The site on this DUF4262 domain-containing protein posed a problem of mixed chemistry. Leucines and isoleucines offered greasy surface, but lysines, glutamates and polar loops lay right beside them. An antibody Fv had to cover the nonpolar patches without burying a charge that lacked a partner.

Target sequence: MEKIKAGIEHYGWYVIQVLEDDNNPPFGYSIGLFETFGHPEVLIVGLKLELIHSLINIIGEQIRNGETFQESHFYSDILTNYQCYFTSVNPESYNDYVYQAINYYNESNFPLLQYIYPTVKGIYPWEAEWPEEIAYLQPILGKSPYA

Starting Fv: VH: EVQLVQSGPELKKPGASVKVSCKASGYTFIDDSINWVRQAPGQGLEWMGWIVEIGNITTYADDFKGRFVFSLDTSVSTAYLQISSLKAEDTAVYYCERDYYYDNWGQGTLVTVSS VL: DIQVTQSPSSLSASVGDRVTITCITSTDDTIYSNWYQQKPGKVPKLLISGTTKLRPGVPSRFSGSGSGTDFTLTISSLQPEDVATYYCLQYYGESPTFGQGTKVEIK

Here is the predicted structure of the unmutated complex.
């Protein structure tokens, strides 16, 4: 907690990274984007922890520079030549993922977006072509575009 | 099967530049990456940084920020390490390595910087 | 910067001996530790990933453990083919850091 608070005060946000286990893919999320900028926190599931860390920092710097990312929108300017999608995380998923953010805010009422990434061919998890062997890596924790 | 093939040894003078190539096969997932690792003669391994194929996201270790530049050419599945303003202490073997899932190392490229 | 101190820097042991190599970090925030073997004149090889996970094809005499600041590679019964230099790689959330290496020799 003290490291999280110090990181938020110094840099504006802190990145939590959680290594995969037998039942769960790796994931990571921000703490402090809401407090510092009034922007939802960001959750990423199923990528290497090093990439998750880089992506959240890239997103955080864009938010610091005035960008606002909204649920139910595609964005093409976070990664060169790739789209992403943001969805609001269902409240029932908070305790499975972002419990250190819950502890920091003393509640689950902070807004949280999931960053949703496609395959290298641009296939999203809600599409029929999404590879079955990696389906477990990126559960969709909110509404998809076709829901 | 994943293979990493690096360019041949280089002999350079101080102040010159060098570009080491690392040709890879078998990339299929968004977070595939190339790590660069240095080993000076008789010394240990140093992690220099990495580049993710998707988005060309780079991270450099502190000692390698500046003169060391990673890049990718995805059209030929090749990663590059460019070192500018070469110094004698840059003499080393430079390895490319694919992410831990594959544990695949290039054969190394010896760069010798000699006046 | 995070410092990783690997010990011992070298050791000499008999075939069949238990060998322990330790990496100590300056932070208790290590997310994972990987262990690499480099035989003379060869490229490095990953033995252990995610602190404890034995990589496919690696003999079961190798094991990894640790948490916090202290991480350990153990060879339960040293074999002649284990002559190599061993490195930890410690990840803390931004950049990983190699230990200095441990050279293992047979008496």
């Amino acid at each position: 907690m003290e490291k999280i608070k110090a990181g938020i005060e110094h840099y504006g946000w802190y990145v939590i990274q959680v290594l995969e286990d037998d039942n769960n893919p790796p994931f990571g999320y921000s703490i402090g984007l809401f407090e510092t900028f009034g922007h939802p926190e960001v959750l990423i599931v199923g990528l290497k922890l090093e990439l998750i860390h880089s992506l959240i920092n890239i997103i955080g710097e864009q938010i610091r520079n005035g960008e606002t990312f909204q649920e139910s929108h595609f964005y093409s300017d976070i990664l060169t030549n790739y789209q992403c999608y943001f969805t609001s995380v269902n409240p029932e998923s908070y305790n499975d993922y972002v419990y250190q953010a819950i502890n920091y805010y003393n509640e689950s009422n902070f807004p949280l977006l999931q960053y949703i990434y496609p395959t290298v061919k641009g296939i999203y998890p809600w599409e029929a072509e999404w590879p079955e062997e990696i389906a477990y890596l990126q559960p969709i924790l909110g509404k998809s575009p076709y829901a | 099967e994943v293979q990493l093939v690096q360019s041949g040894p280089e002999l350079k003078k101080p102040g010159a530049s060098v570009k080491v190539s690392c040709k890879a096969s078998g990339y299929t997932f968004i977070d595939d990456s190339i790590n660069w690792v240095r080993q000076a003669p008789g010394q240990g391994l140093e992690w220099m940084g990495w580049i993710v194929e998707i988005g060309n996201i780079t991270t450099y270790a502190d000692d390698f920020k500046g003169r060391f530049v990673f890049s990718l050419d995805t059209s030929v599945s090749t990663a590059y390490l460019q070192i500018s303003s070469l110094k004698a202490e840059d003499t080393a073997v430079y390895y490319c390595e694919r992410d831990y899932y594959y544990d695949n190392w290039g054969q190394g490229t010896l760069v010798t910087v000699s006046s | 910067d995070i410092q990783v101190t690997q010990s011992p820097s070298s050791l000499s042991a008999s075939v069949g001996d238990r060998v322990t190599i330790t990496c100590i970090t300056s932070t208790d925030d290590t997310i994972y530790s990987n262990w690499y073997q480099q035989k003379p004149g060869k490229v490095p090889k990953l033995l252990i990933s995610g602190t404890t996970k034995l990589r496919p094809g690696v003999p079961s005499r190798f094991s990894g453990s640790g948490s916090g600041t202290d991480f350990t590679l153990t060879i339960s019964s040293l074999q002649p083919e284990d002559v190599a230099t061993y490195y930890c790689l410690q990840y803390y959330g931004e950049s990983p850091t190699f230990g200095q290496g441990t050279k293992v020799e047979i008496k």

All structures and binding effects described here were computed, not measured. Numbering is sequential along each chain; binder residues are labelled heavy or light, and all others are the target's. Each trial was made on the baseline, the best design up to that point.

## Trial 1

For heavy F29Y, heavy I54L and light E94D, the predicted binding verdict was neutral, and the baseline stayed. In CDR-H1, heavy F29 had packed against I134 and L137. The tyrosine left L137, added P131 and E133, and hydrogen-bonded to E133 and, through its backbone, to V120. Nearby heavy D31 loosened its hold on L47 and K48, perhaps cancelling the gain. The other two substitutions kept their predecessors' contacts.

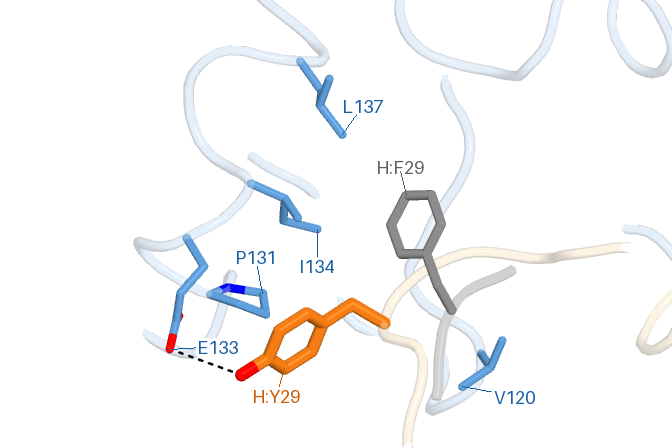
Heavy F29Y near target V120, E133, I134 and L137, with the old side chain gray, the new one orange and target residues blue. Only one of the repeated predictions is pictured each time, with dashes for its possible hydrogen bonds; the text counts only contacts that most of the models share.

## Trial 2

Introducing heavy I30K, heavy D99Y and light I31A weakened predicted binding, so none was kept. Heavy D99 in CDR-H3 had formed a salt bridge with K48, which tyrosine could only lean against. Lysine at heavy 30 gave up the packing on Y117, and alanine at light 31 scarcely reached Q17. Any of these losses could have contributed.

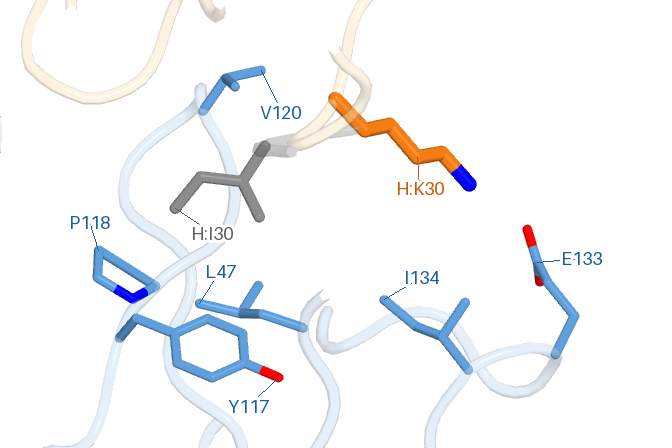
Heavy I30K near target Y117, P118 and V120.

## Trial 3

In the modelled complex, the variant with heavy I57V, light D29L and light Y91M bound about as favorably as the baseline, which remained. The shorter valine in CDR-H2 exchanged L55 and I58 for L51, keeping L79. Light L29 lost the salt bridge to K3, while light M91 traded a hydrogen bond to Q17 for packing on L49. New nonpolar contact may have offset the polar losses.

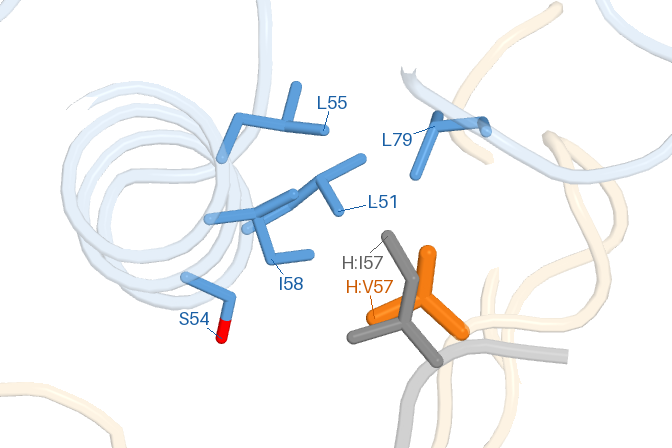
Heavy I57V among target L51, L55, I58 and L79.

## Trial 4

Heavy V52I, heavy T58P and light Y91Q against the baseline: a large predicted advantage to the baseline. Heavy I52 still rested on L51, and light Q91 kept E50 but lost the bond to Q17. Methionine had lost that bond too, so the contacts explained little. Proline at heavy 58 made no stable contact, though it might have strained CDR-H2.

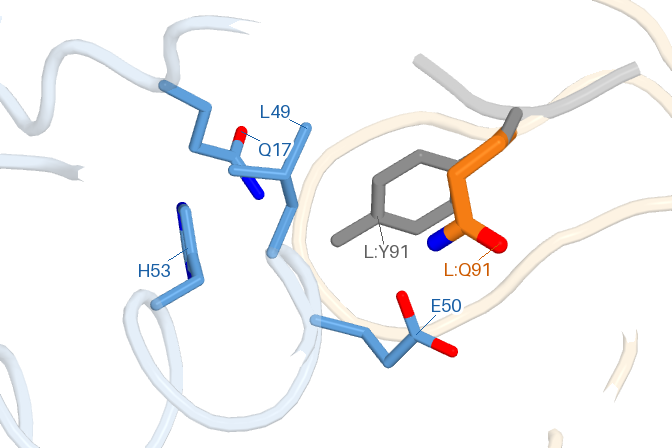
Light Y91Q near target Q17, L49 and E50.

## Trial 5

With heavy F29Y and light D29G, the computed verdict on binding was neutral, and neither was retained. This time the tyrosine merely packed on I134, leaving L137 without gaining hydrogen bonds. Glycine in CDR-L1 removed the salt bridge from light 29 to K3. That bridge again looked dispensable, possibly because light D28 also paired with the lysine.

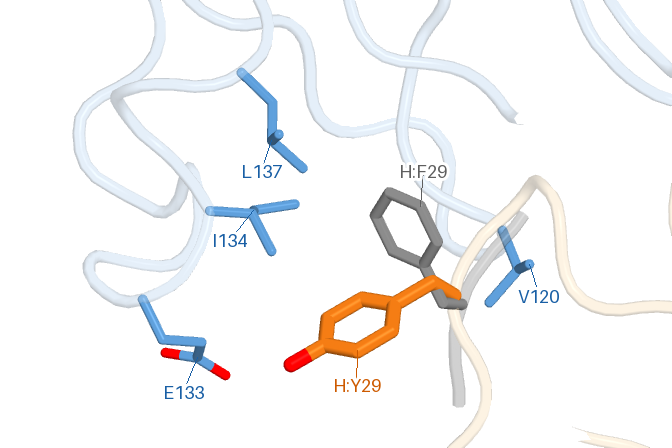
Heavy F29Y near target E133, I134 and L137.

## Trial 6

When heavy D31Y, heavy Y100T and light Y91R were introduced, predicted binding weakened, and the baseline held. Heavy D31 had hydrogen-bonded with K48; the tyrosine turned to Y117 and P118 instead. Threonine at heavy 100 lost even a glancing contact with K48. Light R91 swapped the Q17 bond for a salt bridge to E50, which apparently could not compensate for a poorer grip on the lysine.

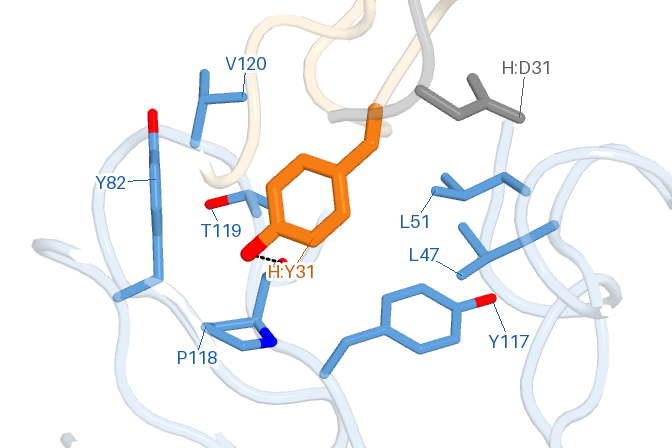
Heavy D31Y near target L47, Y117 and P118.

## Trial 7

The variant carrying heavy F29Y, heavy E53D and light I31V bound more favorably in the model and became the baseline. The tyrosine again left L137, packed on P131, E133 and I134, and bonded to E133 and the V120 backbone, while heavy D31 loosened. Trial 1 had shown the same arrangement without a gain, so the tyrosine could not simply take the credit. Heavy D53 made no lasting contact and light V31 still sat on Q17, leaving the improvement unexplained.

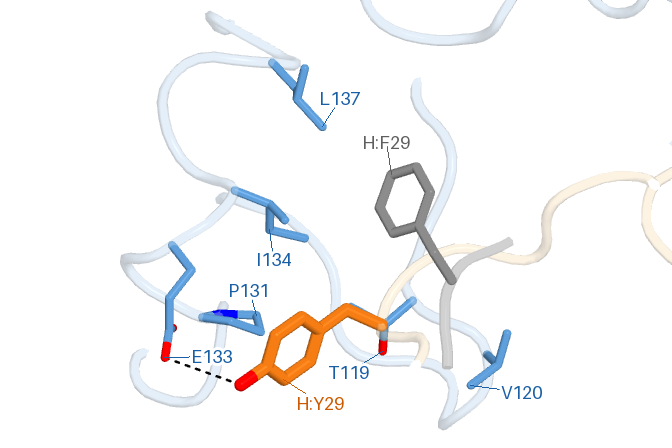
Heavy F29Y beside target V120, P131, E133 and I134.

## Trial 8

Heavy Y29W, heavy D99R and light V31Y versus the new baseline: predicted binding strongly favored the baseline. Tryptophan kept E133 and I134 but lost the tyrosine's hydrogen bonds. Arginine at heavy 99 paired with E50 instead of K48, plausibly a poor exchange, since it put a positive charge where the lysine's partner had been. Light Y31 gained a bond to Q17 and packing on L49, without rescuing the set.

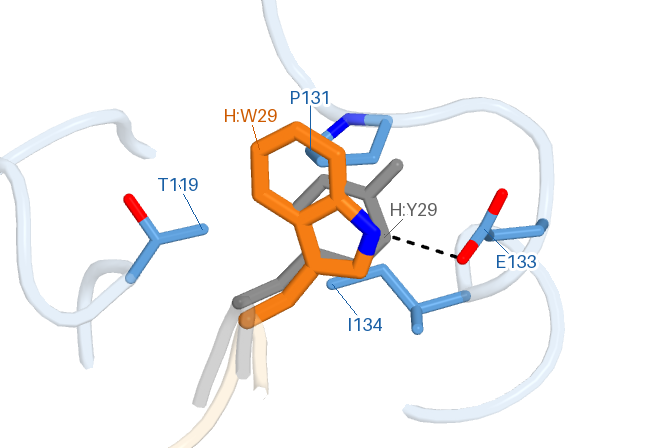
Heavy Y29W near target P131, E133 and I134.

## Trial 9

For heavy Y29F, heavy W50F and light Y32L, the predicted verdict was strongly unfavorable, and all were dropped. The variant could not be placed reliably, so its contacts were unknown. In the baseline, heavy W50 covered E50 and L51, and light Y32 packed on L19 and hydrogen-bonded to E50. Phenylalanine at heavy 29 had worked in the starting design, which cast more suspicion on shrinking the other two aromatics.

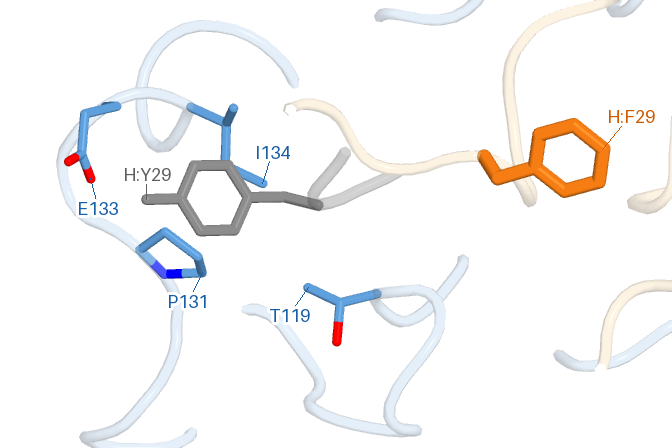
Heavy Y29F near target E133 and I134, with the variant laid onto the earlier design's pose.

## Trial 10

Putting light Y92R and light G93L into CDR-L3 greatly weakened predicted binding, and the baseline stayed. Again no trustworthy pose emerged. Light Y92 had made no consistent contact and light G93 only brushed H53, so lost contacts offered little explanation. The new charge or bulk might have disturbed the loop.

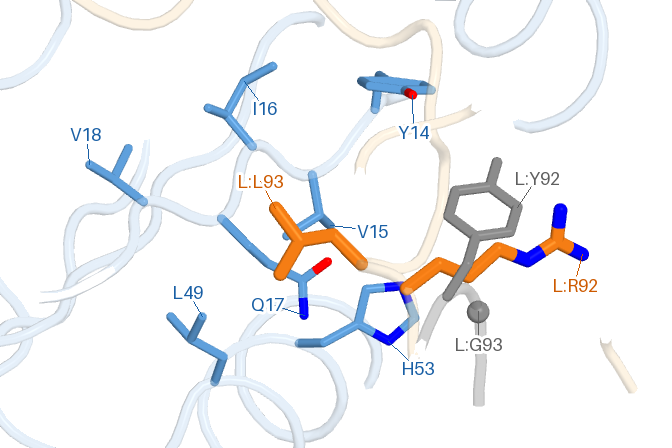
Light G93L and Y92R near target Q17, L49 and H53, with the variant laid onto the earlier design's pose.

## Trial 11

With heavy I57T, light Y32W and light P96G, the modelled variant bound about as well as the baseline and was not adopted. Threonine withdrew from the L55 and I58 patch. Tryptophan lost the hydrogen bond to E50 but spread across Q17, L19 and L49, so a broad ring may have substituted for that bond. Light 96 had no regular target contact in either form.

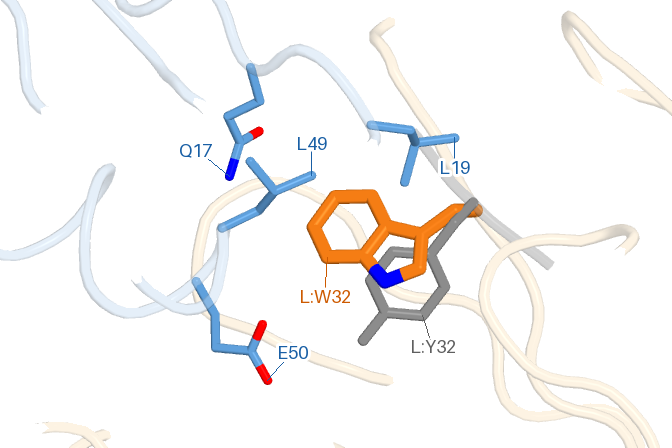
Light Y32W among target Q17, L19, L49 and E50.

## Trial 12

Heavy Y100R and light E94D against the baseline: the predicted advantage went to the variant, and both were carried forward. Arginine kept the tyrosine's packing on K48 and added a hydrogen bond to the G46 backbone, a natural job for a long side chain tipped with donors. Heavy D31 regained L47 and the K48 backbone, although heavy Y29 lost V120 and P131. Light D94 only grazed H53, making arginine the likelier contributor.

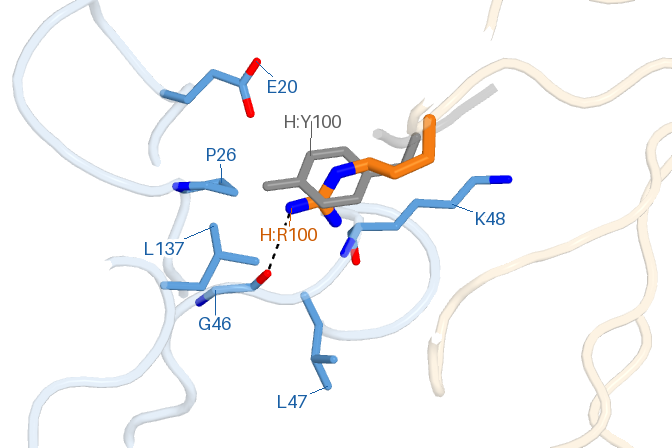
Heavy Y100R near target E20, G46 and K48.

## Trial 13

The computed verdict on heavy R100W, light V31S and light Y91Q was strongly unfavorable, leaving the baseline in place. Tryptophan lost G46 and K48 and only skimmed E20 and E50; heavy N35 also lost its hydrogen bond to K48. Light S31 and light Q91 both gave up packing on Q17, and the latter its hydrogen bond as well. The cost may have come from loosening both regions together.

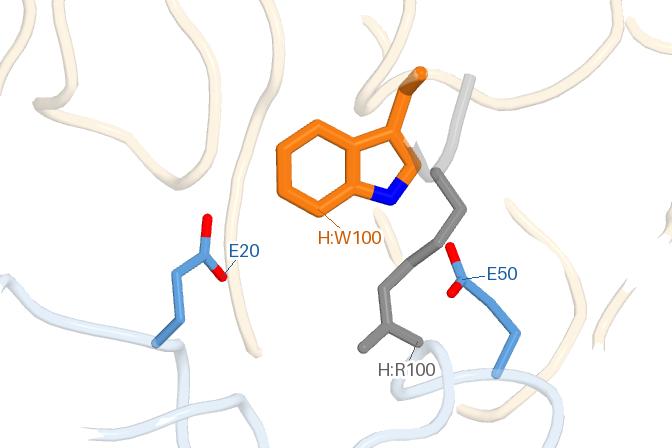
Heavy R100W near target E20 and E50, with the old binder laid onto the new pose.

## Trial 14

Adding heavy I30N, heavy D31Q and light G93F weakened predicted binding, so they were discarded. Asparagine left the rings of Y82 and Y117 for V120. Glutamine kept L47 but lost the K48 backbone bond, and heavy N35 and heavy R100 also lost contact with K48. Light F93 packed on H53 and bonded to Q17 through its backbone, suggesting that bulk could fit there and that the heavy-chain losses mattered more.

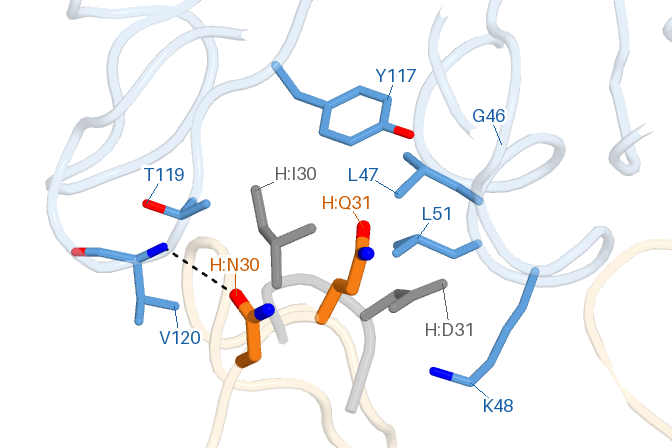
Heavy D31Q and I30N near target L47, K48, Y117 and V120.

## Trial 15

In the model, the variant with heavy I54L, heavy D103Y and light Y91L bound more favorably than the baseline and replaced it. Heavy L54 kept L51, L79 and Y82 and also reached L55, while neighboring heavy D53 gained hydrogen bonds to N81. Light L91 gave up Q17 but stayed on E50, and heavy Y103 made no persistent contact. Better CDR-H2 packing was a plausible cause, although I54L had brought no evident gain in trial 1.

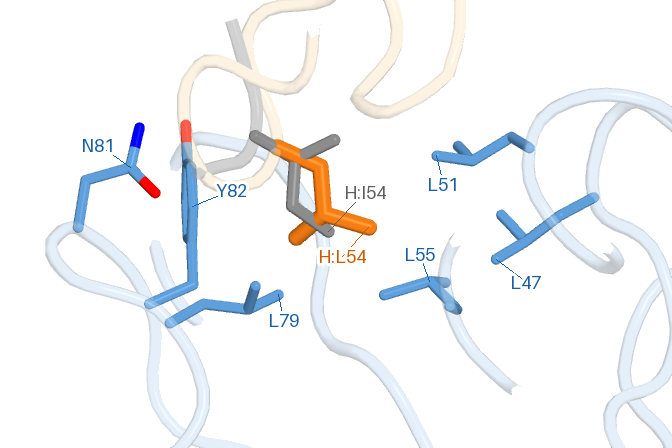
Heavy I54L among target L51, L55, L79 and Y82.

## What the target wanted

The design from trial 15 was the best overall, with a confidently modelled interface and far better predicted binding than the start. It carried heavy F29Y, E53D, I54L, Y100R and D103Y, with light I31V, Y91L and E94D.

Final Fv: VH: EVQLVQSGPELKKPGASVKVSCKASGYTYIDDSINWVRQAPGQGLEWMGWIVDLGNITTYADDFKGRFVFSLDTSVSTAYLQISSLKAEDTAVYYCERDRYYYNWGQGTLVTVSS VL: DIQVTQSPSSLSASVGDRVTITCITSTDDTVYSNWYQQKPGKVPKLLISGTTKLRPGVPSRFSGSGSGTDFTLTISSLQPEDVATYYCLQLYGDSPTFGQGTKVEIK

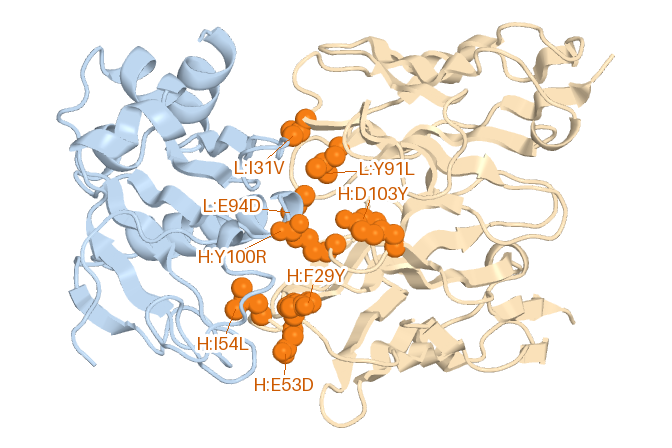
The final complex, with the target pale blue, the binder pale orange and side chains that differ from the start as orange spheres.

The predictions favored a polar cradle for K48: aspartates at heavy 31 and 99, hydrogen bonds from heavy S33 and N35, and arginine at heavy 100, which in the final model bonded to G46 and formed a salt bridge with E20. Beside it they favored nonpolar cover, with heavy W50, V52, L54 and I57 over the patch formed by L51, L55, I58 and L79, and heavy I30 against Y82 and Y117. At the rim, heavy Y29 met E133 and I134, and heavy D53 bonded to N81 and Y82.

On the light chain, they favored a large aromatic at 32 over L19, a compact aliphatic residue at 31 against Q17, and leucine, methionine or tyrosine at 91. The salt bridge from light 29 to K3 appeared optional.

Because substitutions always came in groups, the warnings were inferences. The predictions disfavored sets that replaced either aspartate around K48, made heavy 30 polar, put glutamine or arginine at light 91, shrank heavy W50 and light Y32 together, or paired arginine at light 92 with leucine at light 93.